# Interface edits in a minibinder against an L,D-TPase catalytic domain-containing protein

Target sequence, from a Verrucomicrobiota bacterium (possibly one domain of the protein): MLSSKSLSGYVEEDRNLTVAMLAAGLGQDDYLRALLNAGANRNRLTSRDKMSALDIAAETGHWRAAQILLGGGPSPDRLRLEISLGLQRVALVKNGVPVYRTQCSTGRSGYSTKRGEFVITNKERYHRSTIYHVDMPYFMRLSCLDFGMHAGYVPDHPASHGCIRLPEEAARKFFSEIPVGTLVTVQ

Starting sequence of the 64-residue binder: MKINYKEFRGLVKLMAEFLRQSKMSPEERKEEVELLRHAIRYIAKKRGFSDEEKEELFSLVREV

This is the structural model for those sequences.
Amino acid sequence: MLSSKSLSGYVEEDRNLTVAMLAAGLGQDDYLRALLNAGANRNRLTSRDKMSALDIAAETGHWRAAQILLGGGPSPDRLRLEISLGLQRVALVKNGVPVYRTQCSTGRSGYSTKRGEFVITNKERYHRSTIYHVDMPYFMRLSCLDFGMHAGYVPDHPASHGCIRLPEEAARKFFSEIPVGTLVTVQ
Amino acid sequence: MKINYKEFRGLVKLMAEFLRQSKMSPEERKEEVELLRHAIRYIAKKRGFSDEEKEELFSLVREV
């Protein structure tokens, strides 16, 4: 299933799409696994936009392909995060059971946090946004362009430019406990 | 997402078409074709495709 940006746009604009990039953009998980098993270089970049297969999977909304390209991740049945925009809350779910909940603050009107299914793509203990000039401790990037989760001020309402702000204790907990490739749902 | 033979054949055909239209170097194209051939062998074995089905798949990439 294709997301807001279709694979056809990449095909028309780039001369060096690999079979792994095509599989990622089409969300063809078994095919992607077979290509990687055969030695496909997941780090190749498109010629114009310098997009990896992971970037293409993220932009086309294929979270399982992104997880595969990251080298794996926990089954959602065993570990995931659930974020409710309406409640401004995050639940840590283990083995189908919510075991920890915390408040969060997401994107304010005009900067609404994107709904969807994402995976954590990387973690940075110390991250600074050069766009928003904000320190983002315990940064956990999501497979959806340029936003993620981090420690920050959590008022009783959505207040960010799209990132999910967490109390420091929660951010530290998730950063230490939740590996790259973990599913994060935003509803 | 278990892929059946017909669906996999469609994907192989699509990938072959993309590679034929690609502006990559001949050396890069040969590398991609070899990856595609390896993926065909792997999926065909995993799904138990017949010899006739495998030959059809390889024929789709022969002209790339």

All structures and effects described here were predicted computationally, and none was checked by experiment.

The target site combined a largely nonpolar helical surface (Val19, Leu22, Tyr31, Ala34, Ala38) with a loop spanning Asp14 to Thr18 and a flanking Asp30. The binder covered it with two helices. Helix 1 supplied Phe8, Leu11, Met15, Phe18 and Leu19, while helix 2 supplied a mostly hydrophobic face between Glu32 and Arg47. Each variant was made from, and compared with, the best design at that point, termed the parent sequence.

## Helix 1, the connecting loop and the adjoining face of helix 2

In terms of predicted binding, Ser22Asp + Met24Tyr made the binder inferior to the parent sequence. Binder Ser22 had hydrogen-bonded to the backbone of target Arg15, while Met24 had only grazed target Asn16 and Leu17. The variant could not be placed reliably on the target, so the cause remained unclear.

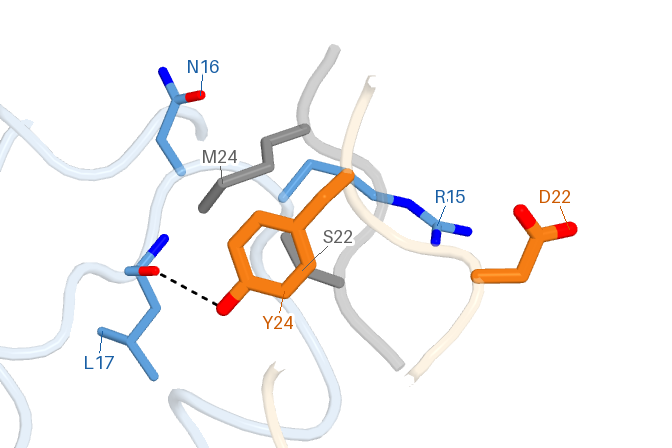
Ser22Asp + Met24Tyr beside target Arg15, Asn16 and Leu17, with old side chains in gray, new ones in orange and target residues in blue. In every panel, a dashed line is a polar contact in that particular model; some don't hold up in repeat predictions, and the text doesn't count them.

The computed verdict on Leu11Val was greatly improved binding. Like leucine, valine lay against target Gln28 and Tyr31. However, the binder backbone at Phe8 and Val12 now hydrogen-bonded to that tyrosine, and Val12 also rested against it, while binder Leu36 lost contact with it. The shorter side chain may have let helix 1 settle closer around the ring. This variant became the parent sequence.

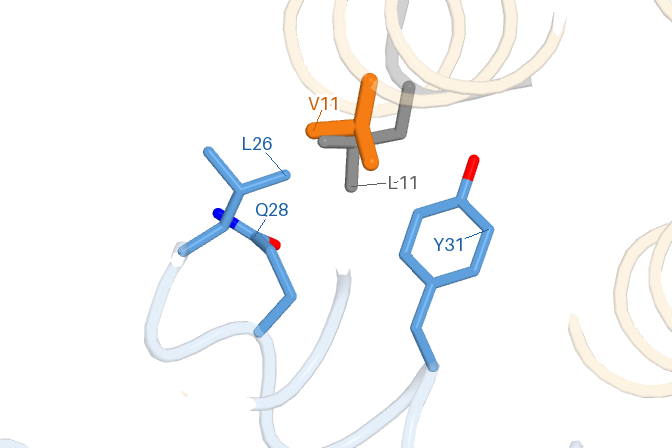
Leu11Val with target Leu26, Gln28 and Tyr31.

With Ser22Glu + Glu32Asn present, the binder's hold on the target was predicted to loosen sharply. Binder Ser22 and Glu32 had hydrogen-bonded to the target backbone at Arg15 and Val19, respectively. No dependable binding arrangement emerged. Such bonds need the appropriate side-chain reach, which both edits altered, so either could have been responsible.

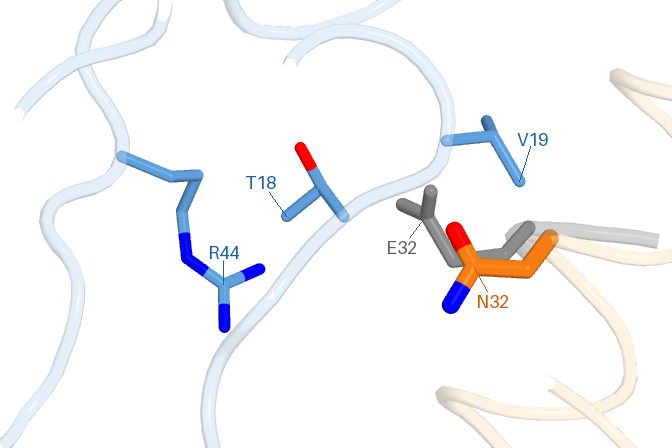
Glu32Asn with target Thr18, Val19 and Arg44.

In modelled binding, Ile3Phe + Phe18Tyr + Leu35Lys left the binder far inferior to the parent sequence. Binder Phe3 found no lasting contact, whereas Tyr18 added hydrogen bonds to the target backbone from Asp14 to Leu17. Lys35 lost the leucine's contacts with target Val19 and Ala38 and lay against Gly39 and Ala40. A charge on this nonpolar patch was a plausible cost, although the edits were not separated.

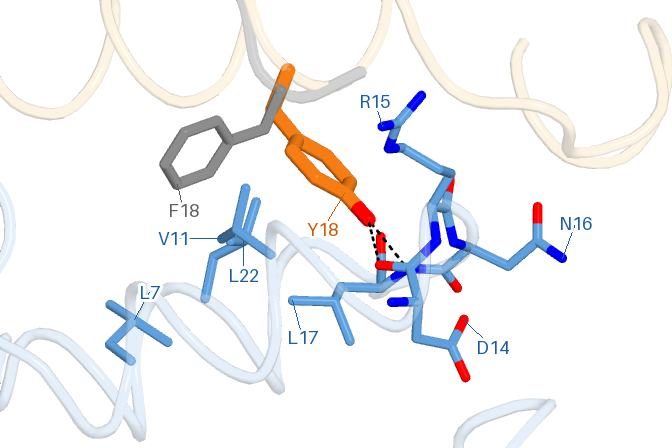
Phe18Tyr with target Val11, Leu22 and the Asp14 to Leu17 loop segment.

For Phe18Tyr + Lys23Asp, the predicted verdict was improved binding. Binder Tyr18 kept the ring contacts with target Val11 and Leu22, reached Arg15 and Leu17, and hydrogen-bonded to the backbone of Asp14, Asn16 and Leu17. Binder Asp23 gave up a bond to target Asn16 but kept the main-chain bond with Arg15, whose positive charge it may have suited better than lysine did. Both edits were carried forward.

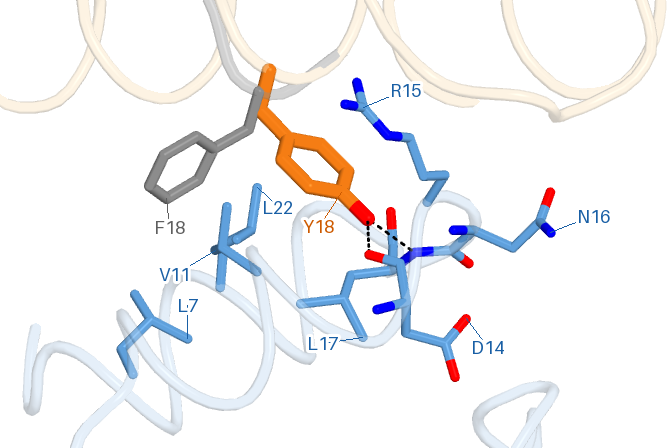
Phe18Tyr beside target Val11, Asp14, Arg15, Asn16, Leu17 and Leu22.

Once Tyr18Asp + Arg47Pro was introduced, the modelled hold loosened greatly, and the binder sat differently on the target. Binder Asp18 formed a salt bridge with target Arg15 but lacked the ring's contacts with Val11, Leu17 and Leu22. Binder Pro47 lost the salt bridge to target Asp30 and may also have disturbed helix 2.

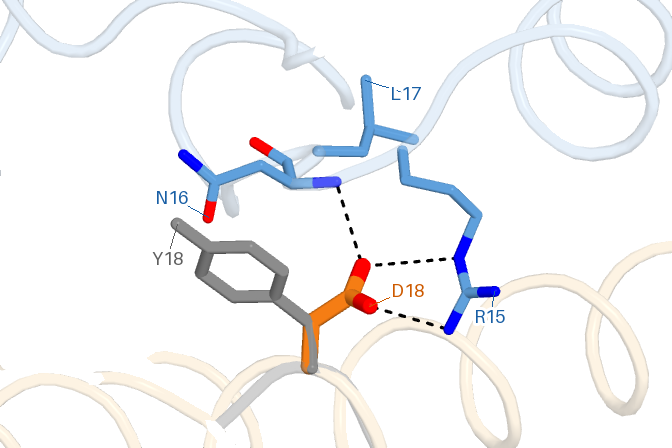
Tyr18Asp with target Arg15, Asn16 and Leu17, the old binder superimposed on the new pose.

In expected binding, Met24Phe put the binder on par with the parent sequence. Methionine had touched target Asn16 and bonded to it through the main chain. Phenylalanine spread across target Asn16, Leu17 and Thr18 without that bond, perhaps an even exchange. The parent sequence was retained.

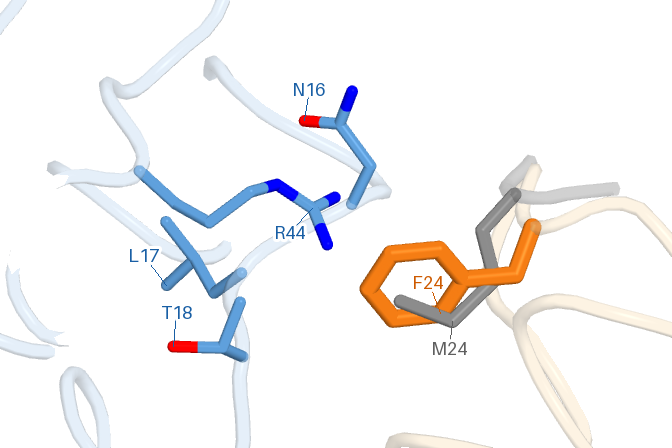
Met24Phe with target Asn16, Leu17, Thr18 and Arg44.

## The C-terminal half of helix 2

The modelled verdict on His38Ile + Ile43Lys was greatly reduced binding. Binder Ile38 still met target Ala38, but Lys43 touched only target Ala34, where isoleucine had also covered Asp30 and Tyr31. The helix 1 backbone bonds to target Tyr31 disappeared as well. Loss of nonpolar cover beside that ring was a likely contributor, though neither edit was examined alone.

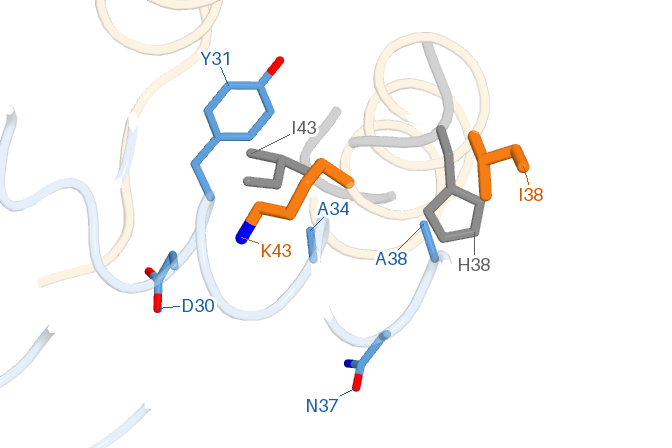
His38Ile + Ile43Lys with target Asp30, Tyr31, Ala34, Asn37 and Ala38.

With Arg41Asp in place, the binder's predicted hold stayed about the same, and the edit was not kept. Neither side chain engaged the target consistently. The helix 1 backbone bonds to target Tyr31 were lost here too, suggesting that those bonds alone did not decide the outcomes.

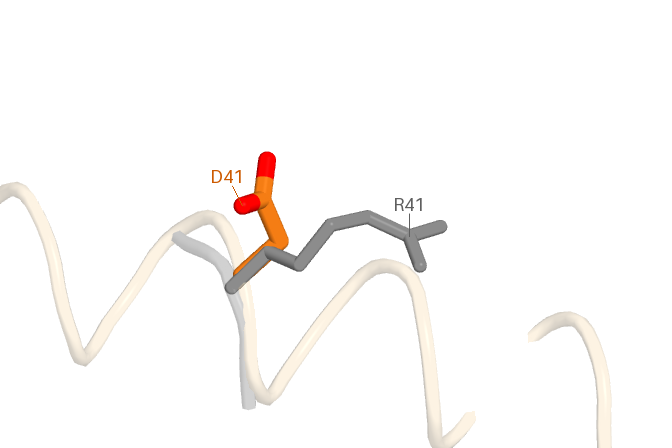
Arg41Asp, with no target residue near enough to be drawn.

## Contacts around target Val19, Leu22 and Tyr31

As to predicted binding, the reversion Tyr18Phe made the binder inferior to the parent sequence. Phenylalanine retained target Val11 and Leu22 but lost the contacts with Arg15 and Leu17 and the hydrogen bonds to the loop backbone. This variant isolated the hydroxyl group and supported a role for tyrosine in the earlier gain from Phe18Tyr + Lys23Asp.

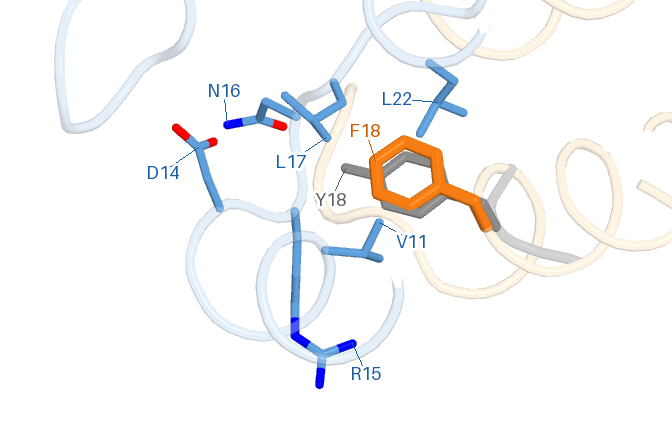
Tyr18Phe with target Val11, Leu22 and Asp14 to Leu17.

On Val11Glu + Leu19Ser, the computed verdict was much weaker binding. Binder Glu11 hydrogen-bonded to target Gln28 and touched Leu26 but left Tyr31, while binder Ser19 lost the leucine's contact with target Val19. The new polar bond apparently could not offset the loss of nonpolar packing.

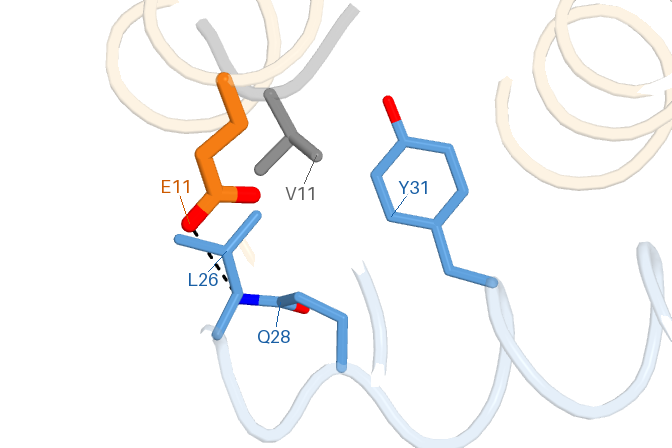
Val11Glu with target Leu26, Gln28 and Tyr31.

When Leu19Tyr + Glu32Phe was present, the hold was expected to loosen severely. Both original binder residues had rested on target Val19, and Glu32 had also bonded to its backbone. No reliable complex was obtained. The aromatic rings may have crowded this spot, and a phenylalanine side chain could not supply the hydrogen bond.

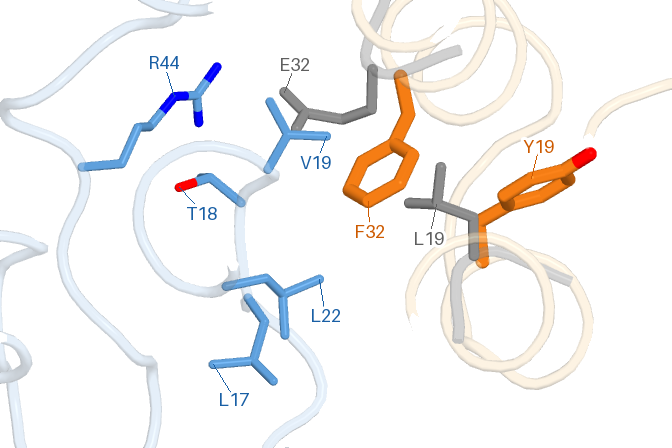
Leu19Tyr + Glu32Phe with target Leu17, Thr18, Val19, Leu22 and Arg44.

In computed binding, Val12Arg + Glu32Gln fell below the parent sequence. Binder Arg12 preserved the contacts with target Tyr31, and Gln32 preserved those with target Thr18 and Val19, including the backbone bond. The contacts therefore did not explain the decline.

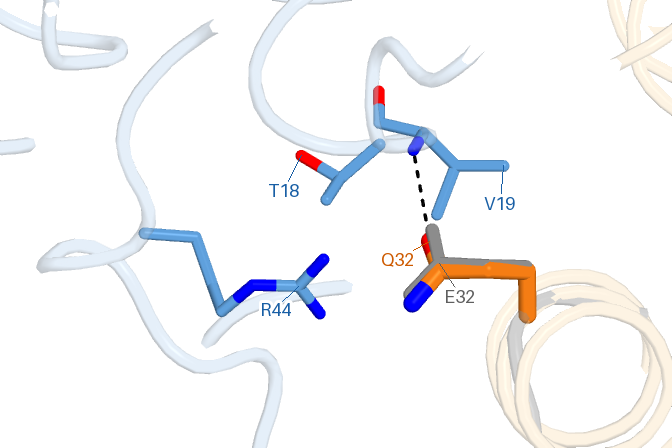
Glu32Gln with target Thr18, Val19 and Arg44.

The prediction for Val11Tyr + Met15Tyr was greatly reduced binding. Binder Tyr11, like Glu11 before it, touched target Leu26 and bonded to Gln28 while losing Tyr31. Binder Tyr15 kept target Leu22 and Tyr31 but traded Val19 and Ala23 for Leu26. The two bulky rings may have kept helix 1 from seating closely.

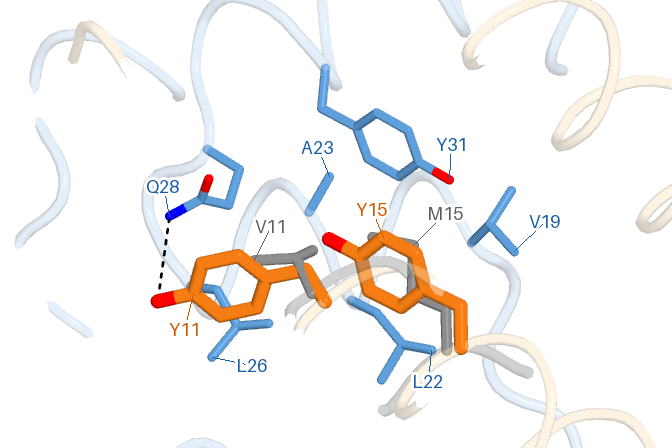
Val11Tyr + Met15Tyr with target Val19, Leu22, Ala23, Leu26, Gln28 and Tyr31.

With Glu32Trp alone, the predicted hold loosened drastically. Glutamate had fitted against target Thr18 and Val19, whereas the variant had no well-defined placement. Tryptophan was probably too large and could not replace a carboxylate as hydrogen-bond acceptor for the backbone of target Val19.

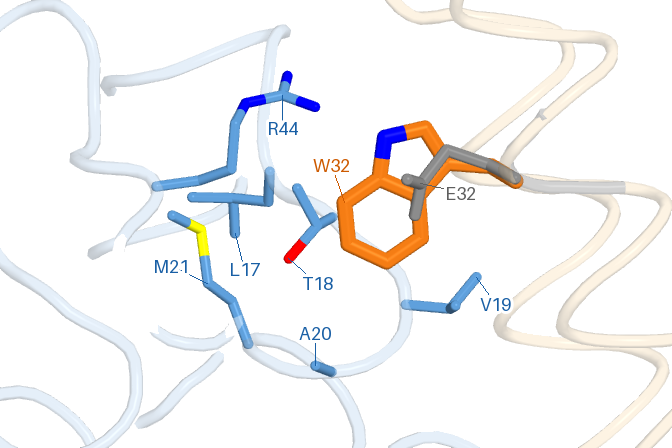
Glu32Trp superimposed on the earlier design's pose, with target Leu17 to Met21 and Arg44.

In terms of predicted binding, Met15Asp + Met24Phe + Leu36Ile made the binder superior to the parent sequence. Binder Asp15 gave up target Leu22 and Ala23, kept Val19 and Tyr31, and gained a hydrogen bond to Tyr31, although the helix 1 backbone bonds to that residue were lost. Binder Ile36 met target Val19, where leucine had only brushed target Tyr31 and Leu35. Binder Phe24 again covered target Asn16 to Thr18, and binder Ile3 newly engaged target Asp30. Because Met24Phe alone had been neutral, the gain probably involved Asp15, Ile36 or the combination. All three edits were kept.

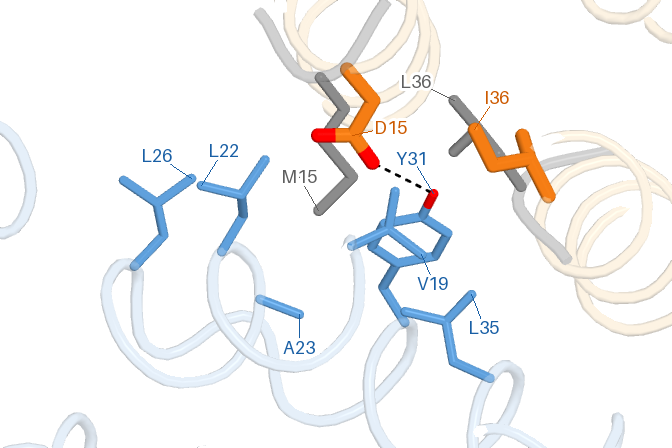
Met15Asp + Leu36Ile with target Val19, Leu22, Ala23, Leu26, Tyr31 and Leu35.

## The interface as a whole

The best design carried Leu11Val + Met15Asp + Phe18Tyr + Lys23Asp + Met24Phe + Leu36Ile. It had a confidently modelled interface and was predicted to bind far better than the starting design.

Final sequence: MKINYKEFRGVVKLDAEYLRQSDFSPEERKEEVELIRHAIRYIAKKRGFSDEEKEELFSLVREV

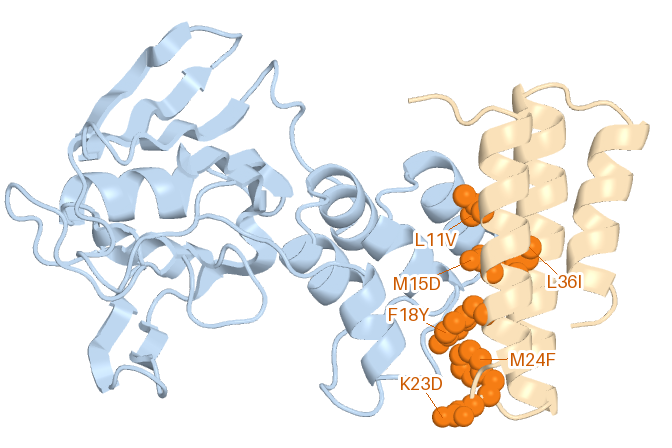
The final complex, with the target in pale blue, the binder in pale orange and side chains that differ from the start as orange spheres.

The predictions favored a binder that packed closely around target Val19 and Tyr31 and hydrogen-bonded to the backbone in and beside the target loop. The clearest binder preferences, each backed by a single edit, were compact nonpolar valine at position 11, tyrosine with both ring and hydroxyl at 18, and glutamate over a bulky aromatic at 32. Evidence from combined edits was less direct. It favored aliphatic side chains at binder positions 19, 35, 36 and 43, aspartate at 15 and 23, serine at 22, and arginine at 47 opposite target Asp30. Binder positions 24 and 41 tolerated phenylalanine and aspartate, respectively. The predictions argued against large rings at binder positions 11, 15, 19 and 32, charged or small polar replacements at 11, 18, 19, 35 and 43, and proline at 47.